Client: The target is a Cupin 2 conserved barrel domain protein from Eubacteriales: MSIDKWTKVNNELIGENADMFIISSENITVSKFEFRETIDLSTHSHKNEQTTIVVEGEMTIKFGTIEKKMSAGDACIIPANVPHCAKISKVPFKSYDIFHPIREDFTNKIGK

The starting nanobody, numbered sequentially along the chain, is: EVQLVESGGGLVQAGGSLRLSCVASGIILARGSNAWYRQPPGNERDWVATIARELLIYADSVKGRFTVSRDNAKNTLYLQMNSLEPEDTATYYCWDSAEDIWGQGTLVTVSS

Predicted starting complex, target first:
């Protein structure tokens, strides 16, 4: 039995000032993000339910009429297909996103 | 057979109210999140509101005017629309996250 390994993937939304890593099972995808600079992340949506957990730094996430400022230890759940955006306001910023079902758009980037 | 059936659409004058219903069969709405979307004539489908467990989320354009709710005993999703404006004219669709299915839609026309 082996430990699953993080795979670095490219994500145009975060540019070169951040790193994104994923692991994916049959049912969930986990993304690890590491931002070195503040950035506004543009509005997007996806069919996947998303749980975001902040490890370090600060982020404000907005989805519909809800706005949440998040720091280390905070988490939120964004329901499927709800448009959302975020502002990374304190760096270094580290977070995990957990998706169900898997983010096939992310897993399709492995080895590319 | 799994399906969602919307009803309650119609013609209404600006400032009026309508209540839309979405009856689900073959699935249990409460197992997932449910949403209303609308497609204005000649435009893309836009998110309106989501209910996920206890969480109610609205698009900014409908905040304070629309209310989403769910009657789990009747397996029915509702959208109460108040203070209607001509810009609310659209075909309204309900959506279920667990099965990723849509209803066939109900037309709402708001005249000035």
């Amino acid at each position: 039995m082996s430990i699953d390994k993080w795979t670095k993937v490219n994500n145009e939304l975060i540019g070169e000032n951040a790193d994104m890593f994923i692991i994916s099972s049959e049912n969930i995808t986990v993304s690890k993000f590491e931002f070195r600079e503040t950035i506004d992340l543009s509005t997007h949506s996806h069919k996947n339910e998303q749980t975001t957990i902040v490890v370090e730094g600060e982020m404000t996430i907005k989805f519909g009429t809800i706005e949440k400022k998040m720091s280390a230890g905070d988490a939120c759940i964004i329901p499927a297909n709800v448009p959302h955006c975020a502002k990374i306001s304190k760096v270094p910023f580290k977070s995990y996103d957990i998706f169900h079902p898997i983010r096939e758009d992310f897993t399709n980037k492995i080895g590319k | 057979e799994v399906q969602l059936v919307e009803s309650g659409g119609g013609l209404v004058q600006a400032g009026g109210s309508l209540r839309l219903s979405c009856v689900a069969s073959g699935i249990i709405l409460a197992r997932g999140s449910n949403a209303w979307y609308r497609q204005p004539p000649g435009n893309e489908r836009d998110w309106v509101a989501t209910i996920a467990r206890e969480l109610l989320i609205y698009a900014d354009s409908v905040k304070g005017r629309f209310t989403v709710s769910r009657d789990n005993a009747k397996n029915t999703l509702y959208l109460q629309m108040n203070s209607l404006e001509p810009e609310d004219t659209a075909t309204y669709y309900c959506w279920d996250s667990a099965e990723d299915i849509w209803g066939q839609g109900t037309l709402v026309t708001v005249s000035s």

Consultant: Every structure here, and every gain, loss or tie in binding, is computed rather than measured.

Client: Can the nanobody replacements S33A, L55I and I57V be regarded as beneficial?

Consultant: No, they are predicted to be detrimental. In CDR2, L55 and I57 lie against target I66 and P79, with I57 also reaching F63, while S33 in CDR1 grazes P79 and A80. The mutant has no reliable pose. Reshaping two neighbouring hydrophobic side chains may spoil their fit, but no replacement is isolated.

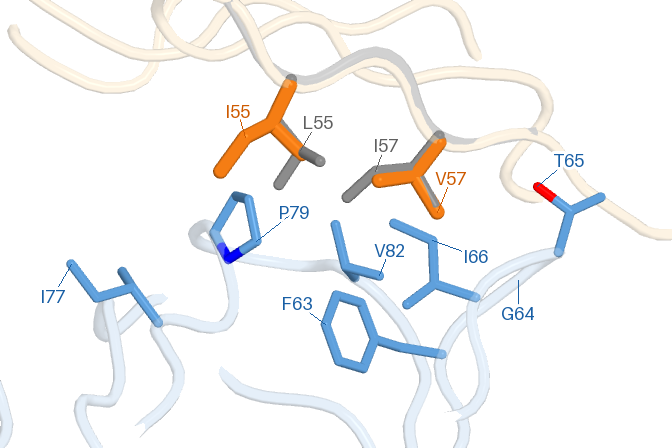
I57V and L55I overlaid on the earlier pose near target F63, I66 and P79, with old side chains gray, new ones orange and target residues blue. Only one of the repeated predictions is pictured each time, with dashes for its possible hydrogen bonds; the discussion ignores those that don't recur across predictions.

Client: Give me a call on Y58L: keep, cut, or indifferent?

Consultant: Cut; predicted binding worsens. Y58 in CDR2 makes a backbone-to-backbone hydrogen bond with target T65. Leucine has the same backbone atoms, yet no dependable pose emerges, so the ring may help position this segment.

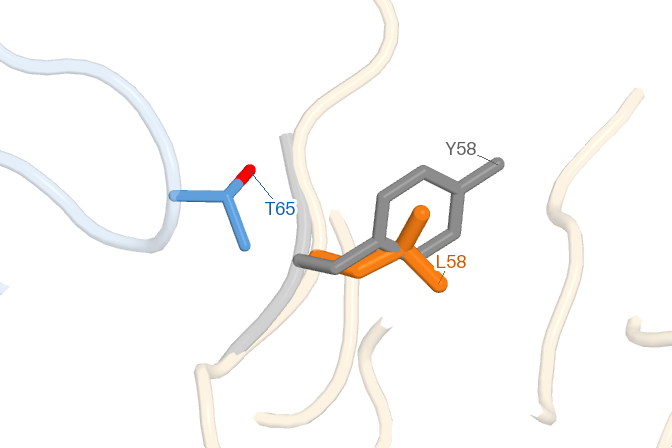
Y58L overlaid on the earlier pose beside target T65.

Client: Would A30G, Y58F and A98V likely compromise the hold on the target?

Consultant: Unlikely; the modelled hold tightens, and this mutant becomes the current lead. F58 keeps the ring and the backbone bond to target T65. Positions 30 in CDR1 and 98 in CDR3 make no lasting contact before or after, so the contacts don't explain the gain.

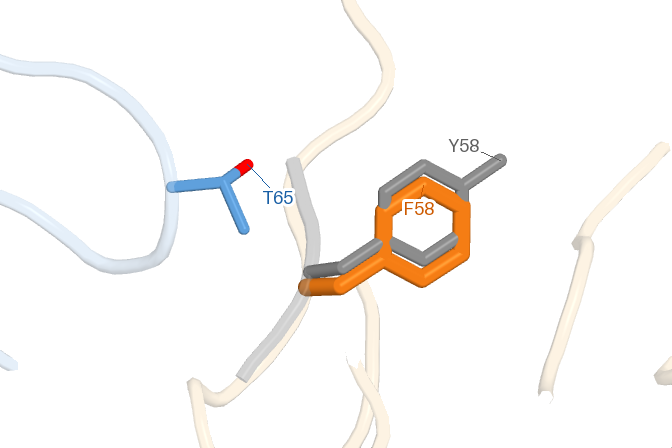
Y58F beside target T65.

Client: Is binding preserved with I57N, F58L and D100N?

Consultant: No, it is predicted to fall sharply, with no convincing pose. In the current lead, I57 covers target F63, G64, I66 and P79, a largely nonpolar patch that probably suits asparagine poorly. Position 58 also loses its ring again, while D100 in CDR3 only brushes target K47.

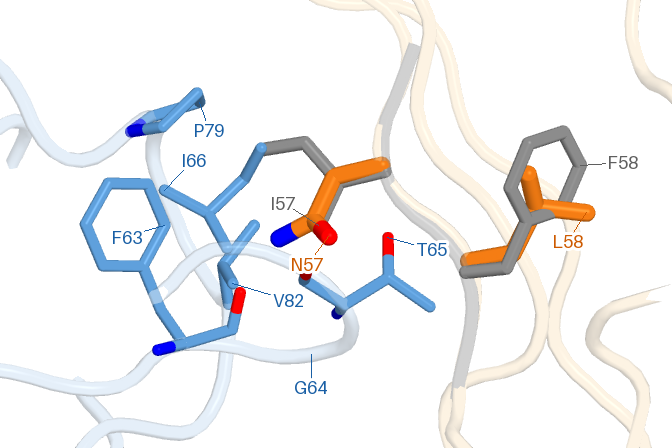
I57N and F58L overlaid on the earlier pose near target F63, T65 and I66.

Client: Evaluate S33F: better binder, worse binder, or equivalent?

Consultant: A much worse binder, by prediction. Serine just skims target P79 and A80, and with phenylalanine the model finds no trustworthy pose. There may be too little room for a ring in this binding arrangement.

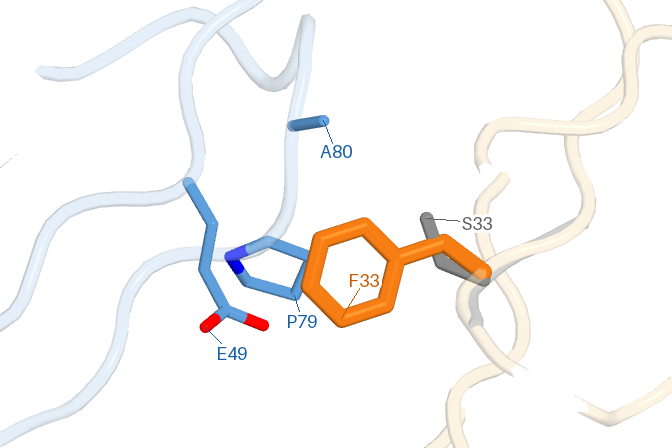
S33F overlaid on the earlier pose near target E49, P79 and A80.

Client: Can L55D, I57M and W95F be considered beneficial?

Consultant: No, they are predicted to be highly detrimental. L55 rests on target P79, I57 on the patch around F63, and W95 in CDR3 on A80 and N81. The mutant's placement is uncertain. A charge against proline's nonpolar ring is a plausible cost, though all three could contribute.

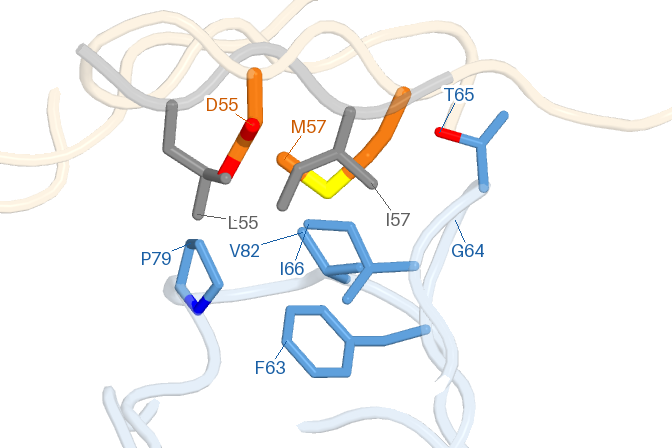
I57M and L55D near target F63, I66 and P79.

Client: Keep, cut, or indifferent on I57V, W95D and D100N?

Consultant: Cut; computed binding worsens greatly, and no clear pose remains. Valine trims the side chain facing target F63 and I66, while aspartate puts a charge where tryptophan meets target A80 and N81. Their effects cannot be separated from each other or from D100N.

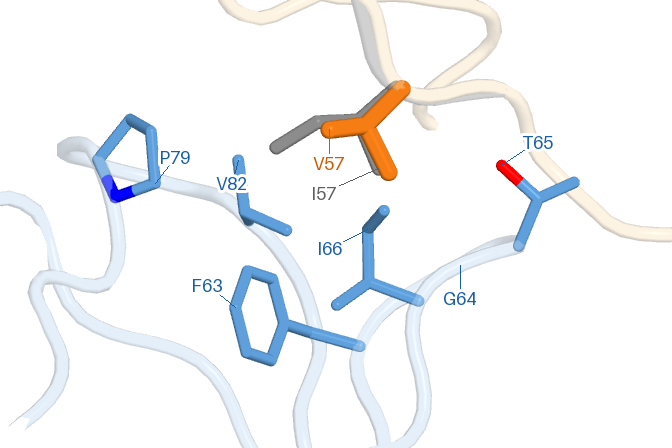
I57V overlaid on the earlier pose near target F63, I66 and P79.

Client: Would I28D, F58Y and D100Q likely weaken the hold?

Consultant: Unlikely; the predicted hold stays about the same, so the current lead stands. Position 28 in CDR1 has no stable contact either way, and Y58 retains the bond to target T65. Q100 now leans on target K47 and hydrogen-bonds to its backbone, but the extra contact brings the mutant no net benefit.

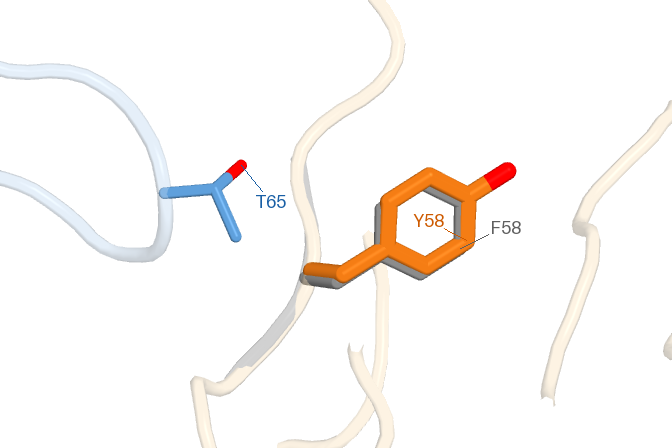
F58Y beside target T65.

Client: Is binding preserved in the mutant with A52T, I57V and W95S?

Consultant: Preserved and improved in the prediction, so all three enter the current lead. T52 in CDR2 sits on target P79, as alanine does. V57 keeps target F63, G64 and I66, exchanging P79 for V82. S95 gives up tryptophan's contacts, and framework Y37 loses its hydrogen bond to the backbone of target N81, so those interactions appear dispensable here. I57V also occurs in two weaker mutants, which suggests that its companions matter.

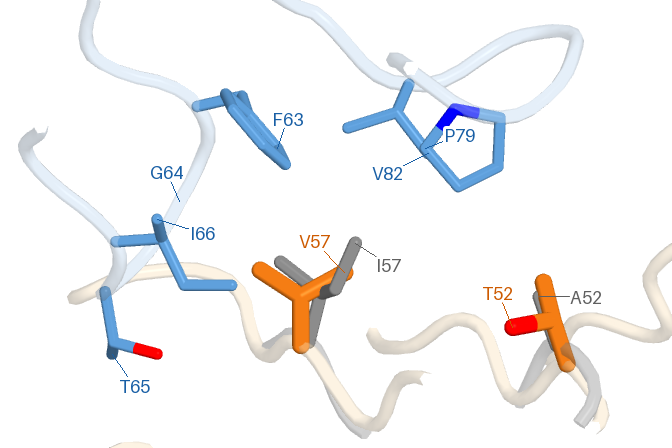
I57V and A52T near target F63, I66, P79 and V82.

Client: Evaluate V57Q, A59L and S97T: better, worse, or equivalent?

Consultant: Far worse, as modelled, with no settled pose. Glutamine brings a polar amide to valine's hydrophobic seat among target F63, I66 and V82, a likely mismatch. A59 and S97 only graze target T65 and A80 respectively, but enlarging them could also hurt.

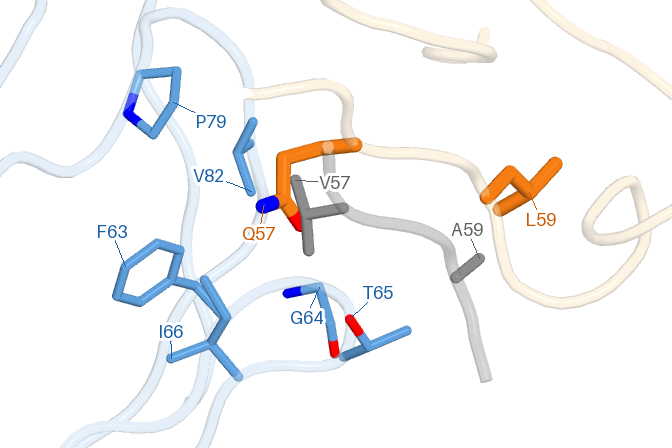
V57Q and A59L near target F63, T65, I66 and V82.

Client: Can T50F, L56V and V57F be regarded as helpful?

Consultant: No, they are expected to be very detrimental. T50 in CDR2 nestles against target P79 and V82, V57 fills the adjoining patch, and L56 has only a glancing contact with target I66. No credible pose survives, perhaps because two added rings crowd a surface that compact side chains already cover.

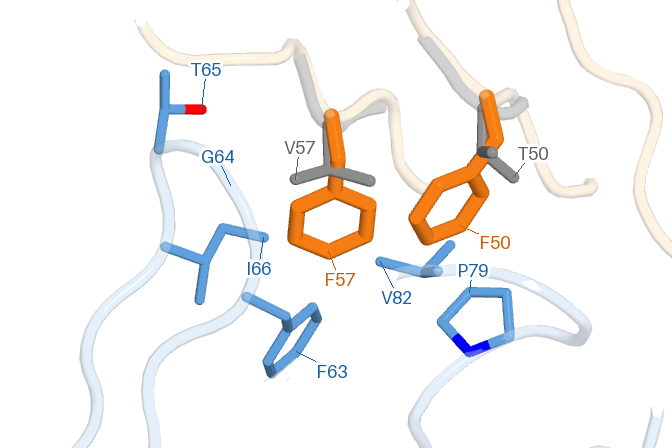
V57F and T50F overlaid on the earlier pose near target F63, P79 and V82.

Client: What is your call on S33R, T52S and V57I?

Consultant: Cut; predicted binding drops steeply, and the pose is unresolved. Arginine adds length and charge beside target P79 and A80, and serine removes a methyl group from the residue touching P79. Isoleucine works at 57 in earlier leads, so I suspect the other two more, without proof.

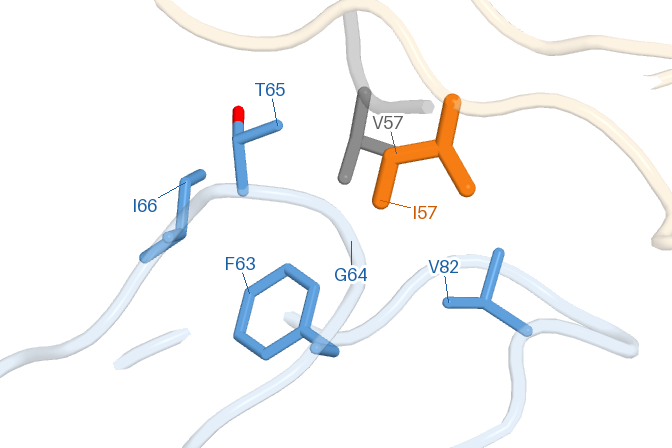
V57I near target F63, I66 and V82.

Client: Would T50H, F58M and D100E likely compromise the hold?

Consultant: Yes, severely, according to the model, which cannot place this mutant with confidence. Histidine may be too large for threonine's spot on target P79 and V82, and methionine removes the ring from the residue bonded to T65. D100 has little contact to lose at target K47.

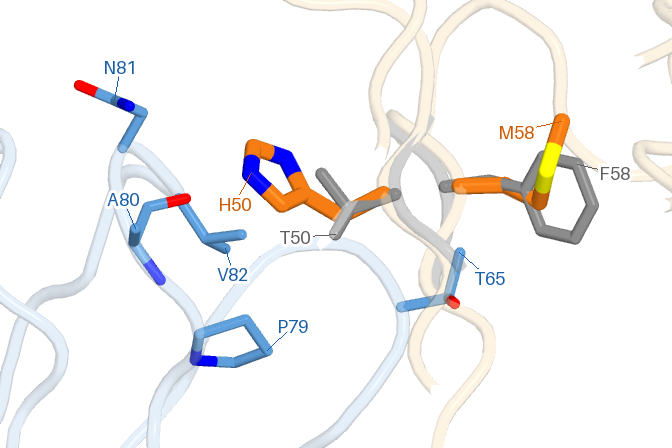
T50H and F58M overlaid on the earlier pose near target T65, P79 and V82.

Client: Is binding preserved with T50L alone?

Consultant: No, predicted binding is greatly reduced, with no firm pose. Target P79 and V82 are nonpolar, yet a more hydrophobic partner does not help. Together with the phenylalanine and histidine mutants, this suggests that position 50 needs threonine's compact shape, or possibly its hydroxyl.

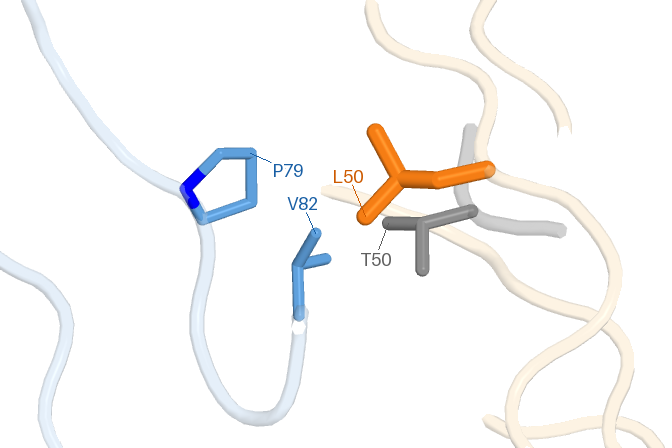
T50L near target P79 and V82.

Client: Evaluate S33Y, F58S and D100T: better, worse, or equivalent?

Consultant: A worse binder in the prediction. Y33 reaches further than serine, contacting target E49 and P79 and hydrogen-bonding to E49 and the backbone of A80. But the pose shifts: S58 loses target T65, T100 loses K47, T52 leaves P79, V57 leaves F63 and framework W47 leaves G64. Fresh contacts, from Y37 and W47 to target N81 and from L55 to target F63, apparently fail to compensate.

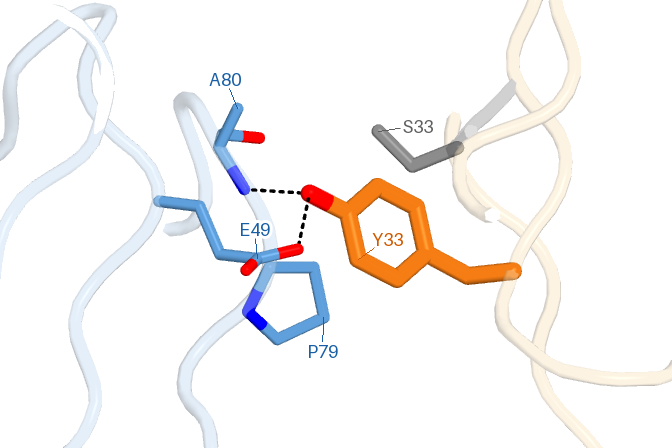
S33Y near target E49, P79 and A80.

Client: Can S33A by itself be regarded as beneficial?

Consultant: Yes, it is predicted to be beneficial, and it joins the current lead. Alanine skims target P79 and A80 just as serine does, so the contacts give no explanation. A small side chain without a hydroxyl may suit this nonpolar edge. The first mutant's loss therefore probably reflects its other replacements or its different background.

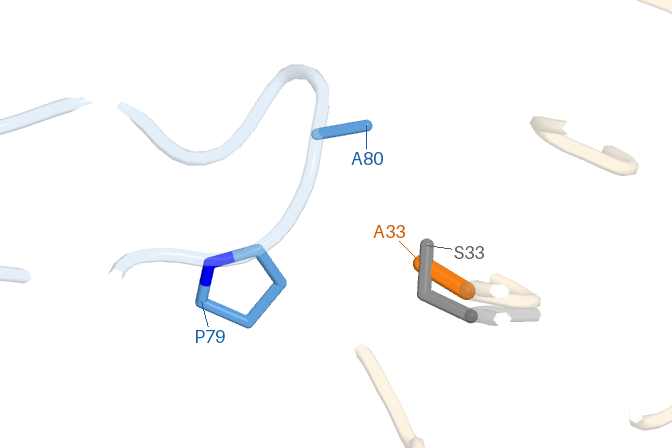
S33A near target P79 and A80.

Client: Keep, cut, or indifferent on T52A, R53G and F58Y?

Consultant: Cut; computed binding worsens greatly. A52 still meets target P79, Y58 still bonds to T65, and position 53 has no persistent contact either way, so the contacts don't account for it. Glycine might loosen CDR2, or alanine might cover the proline less fully.

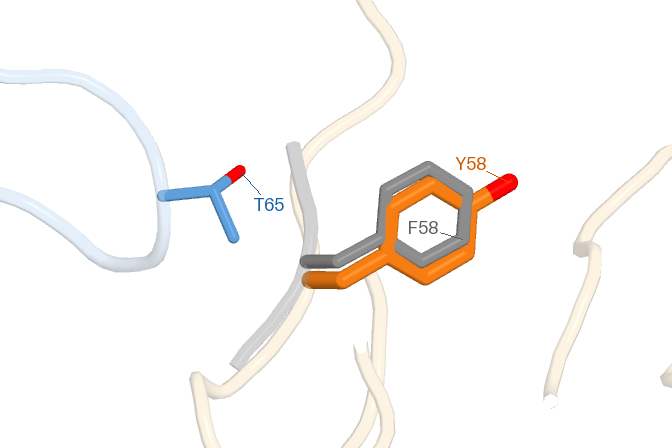
F58Y beside target T65.

Client: Which design is best overall?

Consultant: The one carrying A30G, S33A, A52T, I57V, Y58F, W95S and A98V. Its predicted binding is far better than the starting nanobody's, though its interface is modelled with only moderate confidence. Its sequence is: EVQLVESGGGLVQAGGSLRLSCVASGIILGRGANAWYRQPPGNERDWVATITRELLVFADSVKGRFTVSRDNAKNTLYLQMNSLEPEDTATYYCSDSVEDIWGQGTLVTVSS

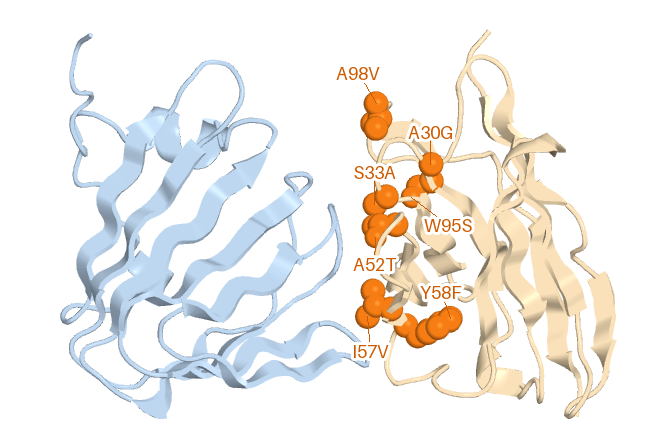
The final complex, with the target pale blue, the binder pale orange and side chains that differ from the start as orange spheres.

Client: What does this target want from a binder?

Consultant: The predictions favor close packing by CDR2 and the nearby framework over the target's F63 to I66 stretch and its P79 to P83 loop. Binder T50 covers target P79 and V82, T52 meets P79, L55 spans I66 and P79, and V57 lies on F63, G64 and I66. In the framework, W47 covers target G64, V82 and P83, K63 rests on T65, and D60 forms a salt bridge with K62, although none of these three is varied.

They also favor compact threonines at 50 and 52, aliphatic side chains at 55 and 57, alanine at 33, and an aromatic residue at 58, whose backbone pairs with target T65. Tryptophan at 95 appears unnecessary. They disfavor bulk at 33 or 50 and losing the ring at 58. On weaker evidence from combined replacements, they also disfavor charge at 55, polar or aromatic residues at 57, and new peripheral hydrogen bonds that come at the expense of the central packing.